Changing an antibody Fv against the nucleoid-associated protein COX48_04675

The target, a bacterial protein or possibly one domain of it: MKQAQEMQKKMEETQEKLKDIIVDASTGGGMVTVKMNCKMDVIDIDIKEEVIKAEDKEILKDLLISAFNEAKRKAESVAQENIGKITGGMNLPGL

The starting Fv: VH: EVQLQQSGAELVRPGALVKLSCKASGFTSTYNTSHWVKQRPEQGLEWIGRIYFKKGRTIYDPKFQGKASITADTSSNTAYLQLSSLTSEDTAVYYCARLKRLNYHWALAYWGQGTSVTVSS VL: DIQMTQSPASLSVSVGETVTITCRASENIYNDLAWYQQKQGKSPQLLVYAADYLADGVPSRFSGSGSGTQYSLKINSLQSEDFGNYYCQHQVFFRPATFGGGTKLEIK

Structure prediction before any mutation:
């Protein structure tokens, strides 16, 4: 009971800290940059003027998709690393 | 599976015009950018330009403005490089290449076999 | 336009040695850098993309690194099939995707 409560408290503290860890991903050589915290909140999107044209709509869509997915992958990796530090020495039954 | 097949070797005279082709098969991406690359004998790679297949938009290296014209035919999945006012400086192998999406990045992973152009009098 | 400065222009080395080739961009390219190998008479082949990802089928003795304006290709324990030419290239969209000047890797 006491050890499970301490694990839960550490997990909640880690989840709160993840909000403050920012990752970013750039695609197209800096044409699109997405900033995301490790709770998967999008913090900022930067888009260069060169890609903001009606004729470049499909390019912009692909750059955005790629930047969001790369930022997500980075955020998941950081979150998994931080959560693994808490669970790595303990097996949690049922979860 | 993407395969790039380039047109055959060209032997041409100075001042002439040549049009090279590069046909892709197995390509299903909605992003169709074809790149052209020049390589003079025993020299490095020079990027010429690229075309967006469906929109026909082009970007050229400034050194090739007025020399090179890149076009595409989406129905045949073929890109073209036209070289005008040929001189001995245009004697080279010309490669076509296409982007591949790799882990949310892009790189020229698909290359044609090259087309040799020889300009001689 | 973005200028790519590659060094050295040539290397003469023995099998088993470790080689580093460098590429400098005139401005930040946000890790959008590729490395290519070209054997004599053959088309270029992609080795590394996004600065440090190996392309499929490339041996693990190859590695890319760098950020900002400075990038490197390292070949550990060089094999006989690794001799040839190497080129860096940036992939910044809407800009000419220029190559470095190349590095000729020769057997000593």
């Amino acid at each position: 009971m006491k050890q499970a409560q301490e694990m839960q408290k550490k997990m909640e503290e880690t989840q709160e800290k993840l909000k403050d860890i920012i990752v970013d991903a750039s695609t197209g050589g800096g044409m699109v940059t997405v900033k995301m915290n490790c709770k998967m909140d999008v913090i900022d999107i930067d888009i260069k003027e060169e890609v903001i044209k009606a004729e470049d709509k499909e390019i912009l869509k692909d750059l955005l998709i790629s930047a969001f997915n790369e930022a997500k992958r980075k955020a998941e990796s950081v979150a998994q690393e931080n959560i693994g530090k808490i669970t790595g020495g303990m097996n949690l039954p049922g979860l | 599976e993407v395969q790039l097949q380039q047109s055959g070797a060209e032997l041409v005279r100075p001042g002439a015009l040549v049009k090279l082709s590069c046909k892709a098969s197995g390509f299903t991406s909605t992003y169709n950018t074809s790149h052209w690359v020049k390589q003079r004998p025993e020299q490095g790679l020079e990027w010429i330009g690229r075309i967006y297949f469906k929109k026909g938009r082009t970007i050229y290296d400034p050194k090739f403005q007025g020399k090179a014209s890149i076009t595409a035919d989406t129905s045949s999945n073929t890109a073209y490089l036209q070289l005008s006012s040929l001189t001995s400086e245009d004697t080279a192998v010309y490669y076509c290449a296409r982007l591949k999406r790799l882990n949310y990045h892009w790189a020229l992973a698909y290359w044609g076999q090259g087309t040799s152009v020889t300009v001689s009098s | 336009d973005i200028q790519m400065t590659q060094s050295p222009a040539s290397l003469s080395v023995s099998v088993g040695e470790t080689v580093t080739i460098t590429c400098r961009a005139s401005e930040n390219i946000y890790n959008d850098l590729a490395w290519y190998q070209q054997k004599q008479g053959k088309s270029p082949q992609l080795l590394v993309y996004a600065a440090d990802y190996l392309a499929d089928g490339v041996p693990s003795r190859f590695s890319g690194s760098g950020s900002g304006t400075q990038y490197s290709l390292k070949i550990n324990s060089l094999q006989s099939e690794d001799f040839g030419n190497y080129y860096c290239q940036h992939q910044v969209f809407f800009r000419p995707a220029t190559f470095g000047g190349g590095t000729k890797l020769e057997i000593k």

Binder residues are marked HC (heavy chain) or LC (light chain), and unmarked residues belong to the target. Numbering is sequential along each chain. All structures and binding effects described here were computed, not observed.

The site combined a glycine loop, Gly28 to Gly30, a helical face running from Ile59 to Arg73, and a nonpolar patch around Met31, Val51 and Ile59, bordered by Glu50, Glu55 and Asp56. At the start, the light chain covered the loop and the patch, CDR-H3 lay along the helix, and CDR-H1 and CDR-H2 reached Ile59. The starting Fv served as the running best until a variant improved on it.

In round 1, HC Y31A was predicted to be neutral. The CDR-H1 tyrosine had rested against Ile59, whereas alanine made no lasting contact. Other aromatic residues still covered Ile59, which may explain why this ring was dispensable. The change was not kept.

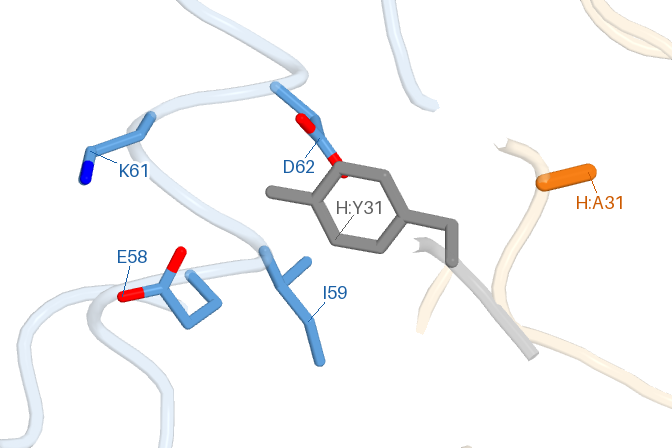
HC Y31A near Glu58, Ile59, Lys61 and Asp62, with the old side chain gray, the new one orange and target residues blue. Only one of the repeated predictions is pictured each time, with dashes for its possible hydrogen bonds; the text counts only contacts that most of the models share.

Round 2 tested LC D32H+V92H, which was predicted to be deleterious and was dropped. LC Asp32 in CDR-L1 had hydrogen-bonded to the backbone of Gly28 and Gly29, and LC Val92 in CDR-L3 had touched Gly29. Both histidines bonded to the Gly28 backbone, but LC Phe93 lost its backbone bond and packing there. The new rings may have crowded the loop, displacing an existing partner.

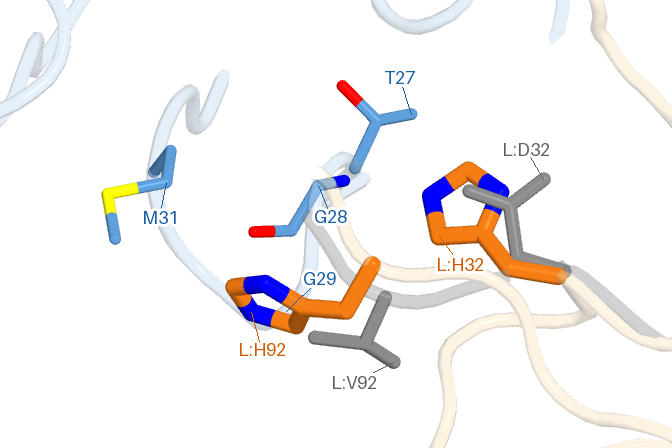
LC D32H+V92H beside Thr27, Gly28, Gly29 and Met31, with the old binder overlaid on the new pose.

HC H105Y, in round 3, was predicted to be beneficial and became the running best. The CDR-H3 histidine had only grazed Glu70, while tyrosine lay against it and formed a hydrogen bond. A longer side chain ending in a hydroxyl plausibly reached the carboxylate better, outweighing the loss of the bond from LC Asp32 to Gly28.

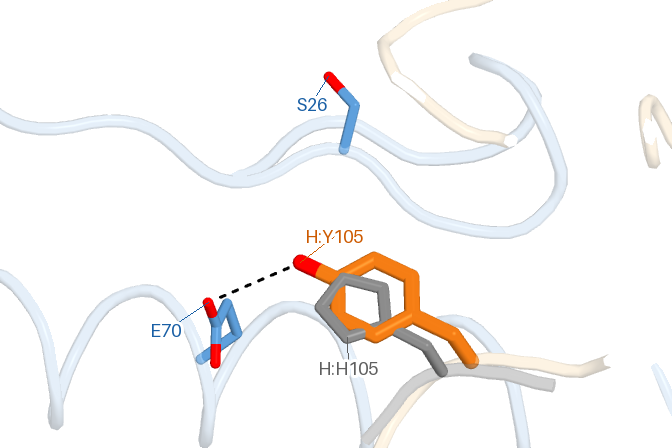
HC H105Y with Ser26 and Glu70.

Round 4 paired HC T33V+LC V92P, and the combination was predicted to be beneficial. Both changes were carried forward. HC position 33, in CDR-H1, had no stable target contact before or after, and LC Pro92 touched Gly29 as valine had. HC Tyr31 reached Asp62, LC Arg95 took over contact with Met31 from LC Phe94, and LC Asp32 lost its bond to Gly29. Proline may have steadied CDR-L3, but the two effects could not be separated.

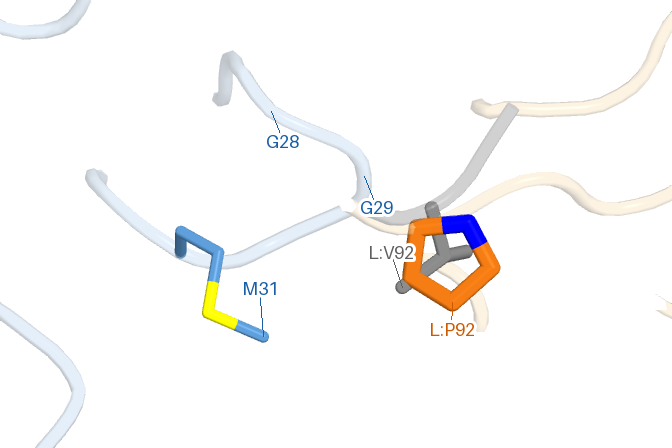
LC V92P beside Gly28, Gly29 and Met31.

For LC D32R, in round 5, the prediction was strongly deleterious, and the running best stood. Aspartate had sat against Gly29, but with arginine no reliable complex could be modelled. A long cationic side chain may fit poorly against a loop that presents mainly backbone.

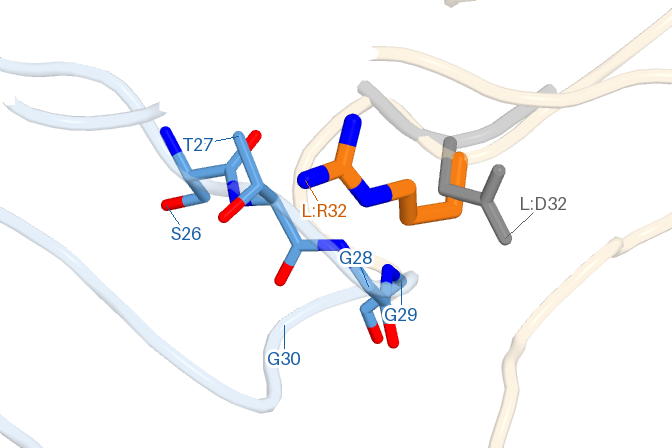
LC D32R laid onto the earlier pose, beside Ser26 through Gly30.

Round 6 made LC R95F, which was predicted to be deleterious and was set aside. The CDR-L3 arginine had combined contact with Met31 and a salt bridge to Glu50. Phenylalanine preserved only the former. The pose shifted, and HC Tyr104 left Asn69 and Glu70, suggesting that the charge pair helped position the whole Fv.

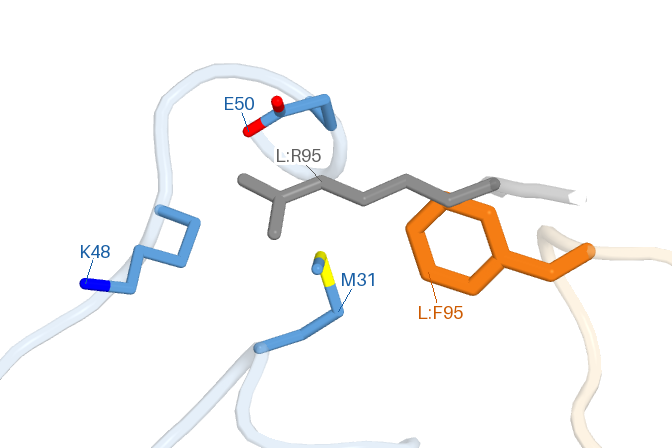
LC R95F with Met31, Lys48 and Glu50.

In round 7, HC T30H+R57Y was predicted to be deleterious and was not adopted. HC position 30, in CDR-H1, only brushed Asp62 with either side chain. HC Arg57 in CDR-H2 had formed a salt bridge with Asp56, despite lying near the like-charged Lys53, while tyrosine found no steady partner. Losing that bridge was a plausible cause, although neither change was tested alone.

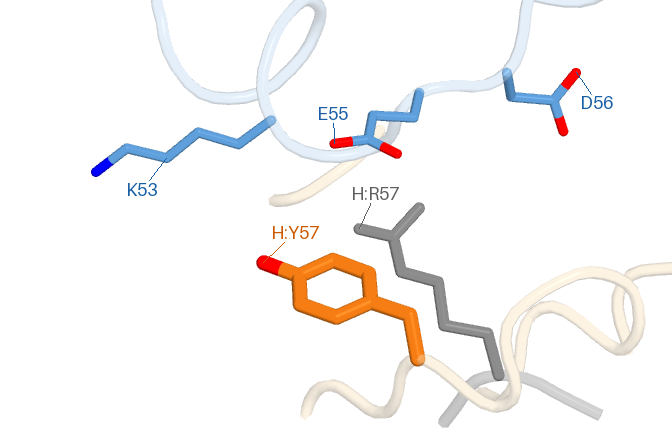
HC R57Y near Lys53, Glu55 and Asp56.

HC R101K+LC F93W, the pair in round 8, was predicted to be neutral, leaving the running best unchanged. In CDR-H3, lysine gave up the hydrogen bond that arginine had made to Ser66. In CDR-L3, tryptophan reproduced phenylalanine's backbone bond to Gly28 and its packing against Gly28, Ile59 and Leu63. A bond made through the main chain can survive a side-chain swap, and there seemed to be room for the larger ring.

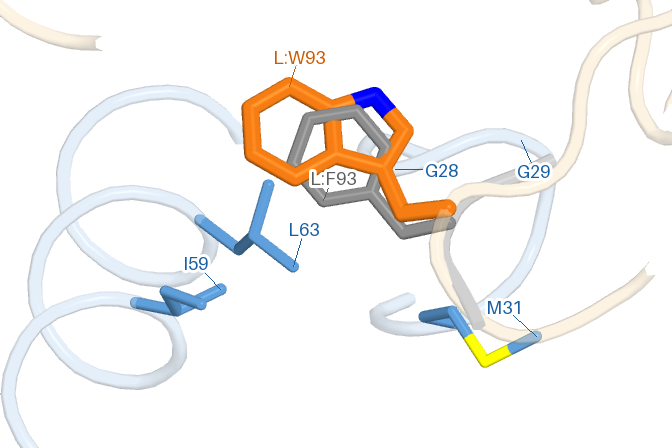
LC F93W among Gly28, Gly29, Met31, Ile59 and Leu63.

Round 9 introduced LC F94W, which was predicted to be deleterious and was discarded. This CDR-L3 phenylalanine had fitted among Glu50, Val51, Asp56 and Ile59. Tryptophan kept Val51 and Ile59 and reached Leu63, but left both acidic residues. The larger ring apparently could not settle into the same space.

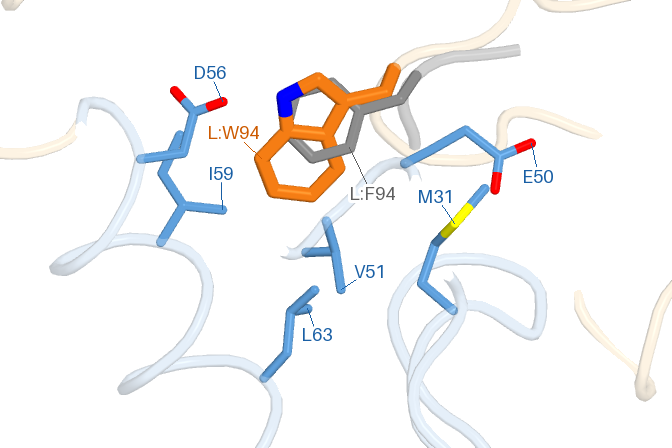
LC F94W with Met31, Glu50, Val51, Asp56, Ile59 and Leu63.

In round 10, HC K55P+Y104R was predicted to be strongly deleterious, and neither change was kept. HC Lys55 in CDR-H2 had scarcely met Glu55, whereas HC Tyr104 in CDR-H3 had stretched across Ser66, Asn69 and Glu70. The variant gave no trustworthy pose. Proline might have distorted its loop, or arginine might have failed to replace a flat ring on the helix.

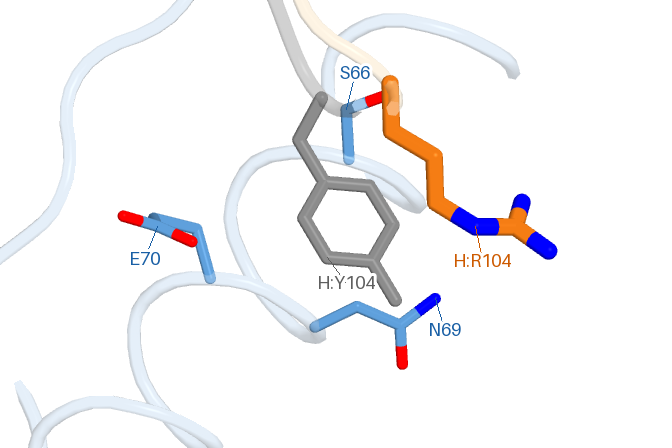
HC Y104R laid onto the earlier pose, near Ser66, Asn69 and Glu70.

Round 11 combined HC Y105K+LC H90T, which was predicted to be deleterious, so the running best remained. Lysine formed a salt bridge with Glu70 in place of tyrosine's hydrogen bond and packing. In CDR-L3, threonine lost the contact that histidine had made with Gly29. Either could have been responsible, but a new charge pair was not enough to improve this variant.

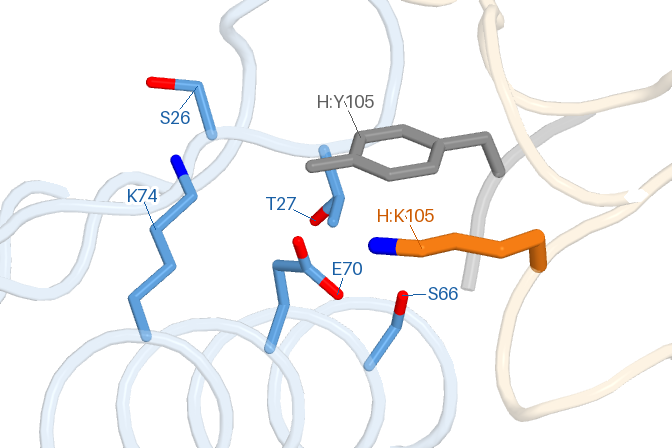
HC Y105K with Ser26, Thr27, Ser66, Glu70 and Lys74.

The change in round 12, HC A107E, was predicted to be beneficial and entered the running best. Neither alanine nor glutamate at this CDR-H3 position held a target contact. Elsewhere, HC Arg57 added a salt bridge to Glu55 and LC Phe94 regained Met31, while HC Tyr31 left Asp62. An indirect effect on loop shape was possible, but the contacts gave no clear explanation.

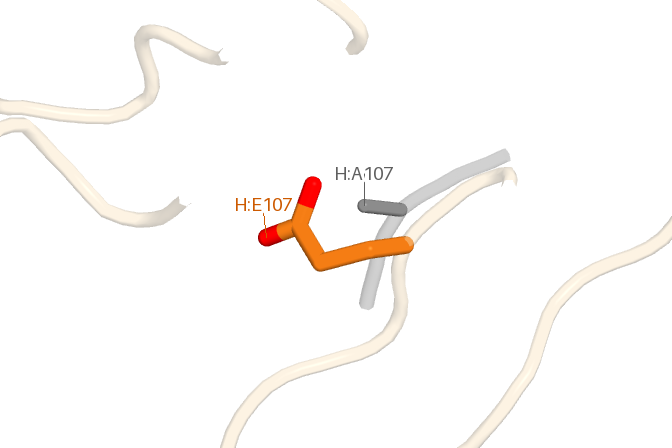
HC A107E, with no target residue close enough to be drawn.

HC Y52T followed in round 13, was predicted to be deleterious, and was dropped. The CDR-H2 tyrosine had leaned on Ile59, and the shorter threonine made no steady contact. Along the helix, HC Arg101 traded Ser66 for Asp62, and HC Tyr104 moved from Asn69 and Glu70 to Ile65. Unlike HC Tyr31, this ring seemed to help hold the heavy chain in place.

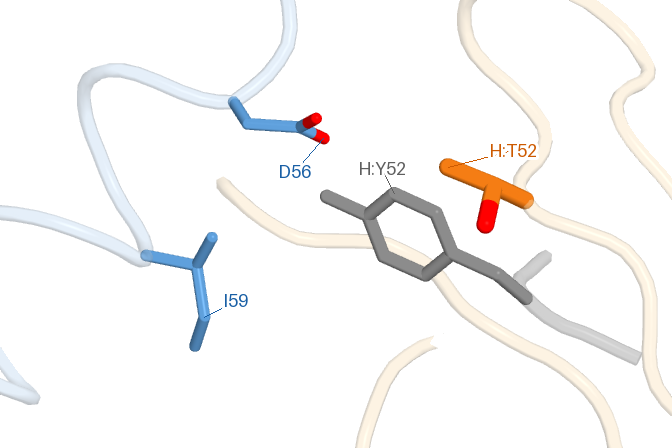
HC Y52T near Asp56 and Ile59.

Round 14 tried HC Y104F+Y105R, which was predicted to be strongly deleterious and was rejected. HC Phe104 met Ile65 instead of Ser66, Asn69 and Glu70. HC Arg105 lost the tyrosine's hold on Glu70 and only skimmed Thr27 and Ser66, while HC Trp106 came away from Leu63 and Ser66. Together, the changes appeared to loosen CDR-H3 from the helix, even though arginine could in principle have paired with Glu70.

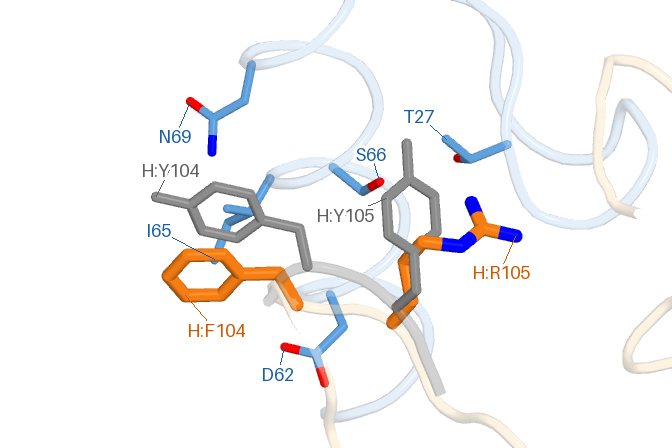
HC Y104F+Y105R with Thr27, Asp62, Ile65, Ser66 and Asn69, the old binder overlaid on the new pose.

In round 15, LC R95W was predicted to be strongly deleterious, and arginine stayed. Like phenylalanine before it, tryptophan touched Met31 but could not form the salt bridge to Glu50. HC Tyr52 also lost Ile59, and the heavy chain's hydrogen bonds to Ser66 and Glu70 disappeared. Both aromatic replacements pointed to a need for positive charge here, with extra bulk perhaps adding to the cost.

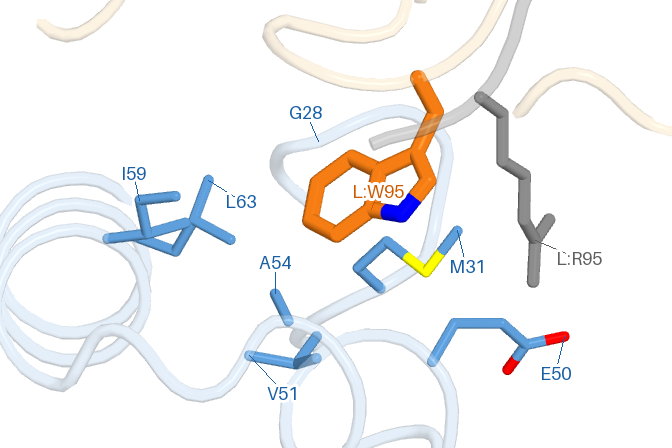
LC R95W near Met31, Glu50, Val51 and Ile59, with the old binder overlaid on the new pose.

HC Y31N+LC Y30M, in round 16, was also predicted to be strongly deleterious and was not retained. No dependable pose emerged. HC Tyr31 had touched Ile59, while LC Tyr30 in CDR-L1 had covered Ser26, Gly29 and Gly30 and hydrogen-bonded to Lys48. Since alanine had been tolerated at HC position 31, suspicion fell on the methionine, which lacks both ring and hydroxyl. That earlier test, however, used a different side chain and background.

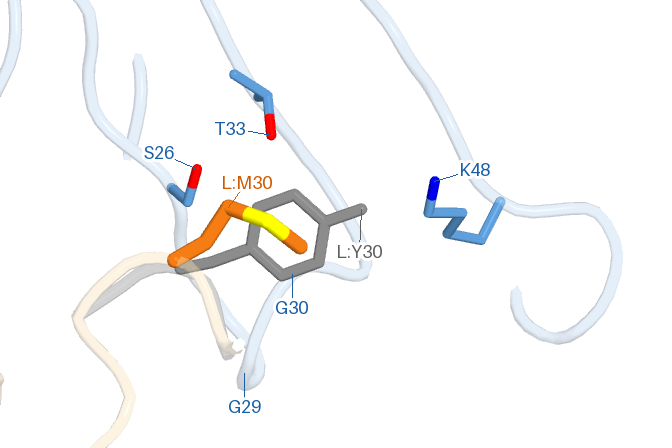
LC Y30M laid onto the earlier pose, near Ser26, Gly29, Gly30, Thr33 and Lys48.

Round 17 examined LC F94H, which was predicted to be strongly deleterious and was left out. Histidine kept Met31 and Glu50 but lost phenylalanine's contacts with Val51, Asp56 and Ile59. The pose moved, taking HC Tyr52 from Ile59 to Glu55. Together with the tryptophan result, this suggested that the patch needed a ring of phenylalanine's size and nonpolar character.

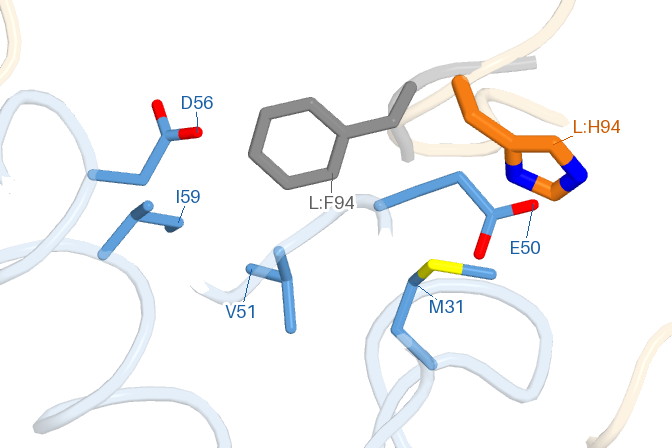
LC F94H with Met31, Glu50, Val51, Asp56 and Ile59.

The best design overall carried HC T33V+H105Y+A107E and LC V92P. It was predicted to be a large improvement on the starting Fv, although its modelled interface was only moderately confident.

Its sequence: VH: EVQLQQSGAELVRPGALVKLSCKASGFTSTYNVSHWVKQRPEQGLEWIGRIYFKKGRTIYDPKFQGKASITADTSSNTAYLQLSSLTSEDTAVYYCARLKRLNYYWELAYWGQGTSVTVSS VL: DIQMTQSPASLSVSVGETVTITCRASENIYNDLAWYQQKQGKSPQLLVYAADYLADGVPSRFSGSGSGTQYSLKINSLQSEDFGNYYCQHQPFFRPATFGGGTKLEIK

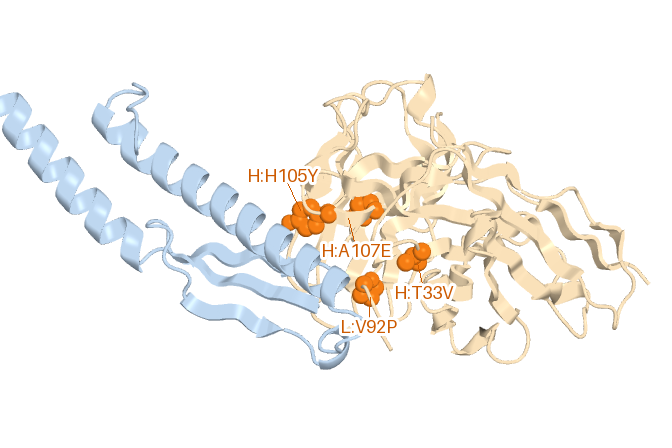
The final complex, with the target pale blue, the binder pale orange and side chains that differ from the start shown as orange spheres.

For this target, the predictions favored aromatic surfaces supported by well-placed charges. The nonpolar patch suited phenylalanine at LC 94, with HC Tyr52 against Ile59, while the acidic border suited arginines at LC 95 for Glu50 and probably HC 57 for Glu55 and Asp56. Along the helix, the favored arrangement was HC Tyr104, Tyr105 and Trp106, with the clearest evidence for Tyr105 bonding to Glu70. At the glycine loop, it was LC Tyr30, compact residues at LC 32 and 92, and phenylalanine or tryptophan at LC 93 with its backbone bond to Gly28. HC 31 appeared less demanding, and HC Glu107 helped without a direct contact.

The predictions argued against bulky residues at LC 32, a larger or more polar ring at LC 94, aromatics at LC 95, and a short side chain at HC 52. Less certainly, because those changes came in pairs, they also disfavored replacing the CDR-H3 tyrosines with cations simply because Glu70 lay nearby.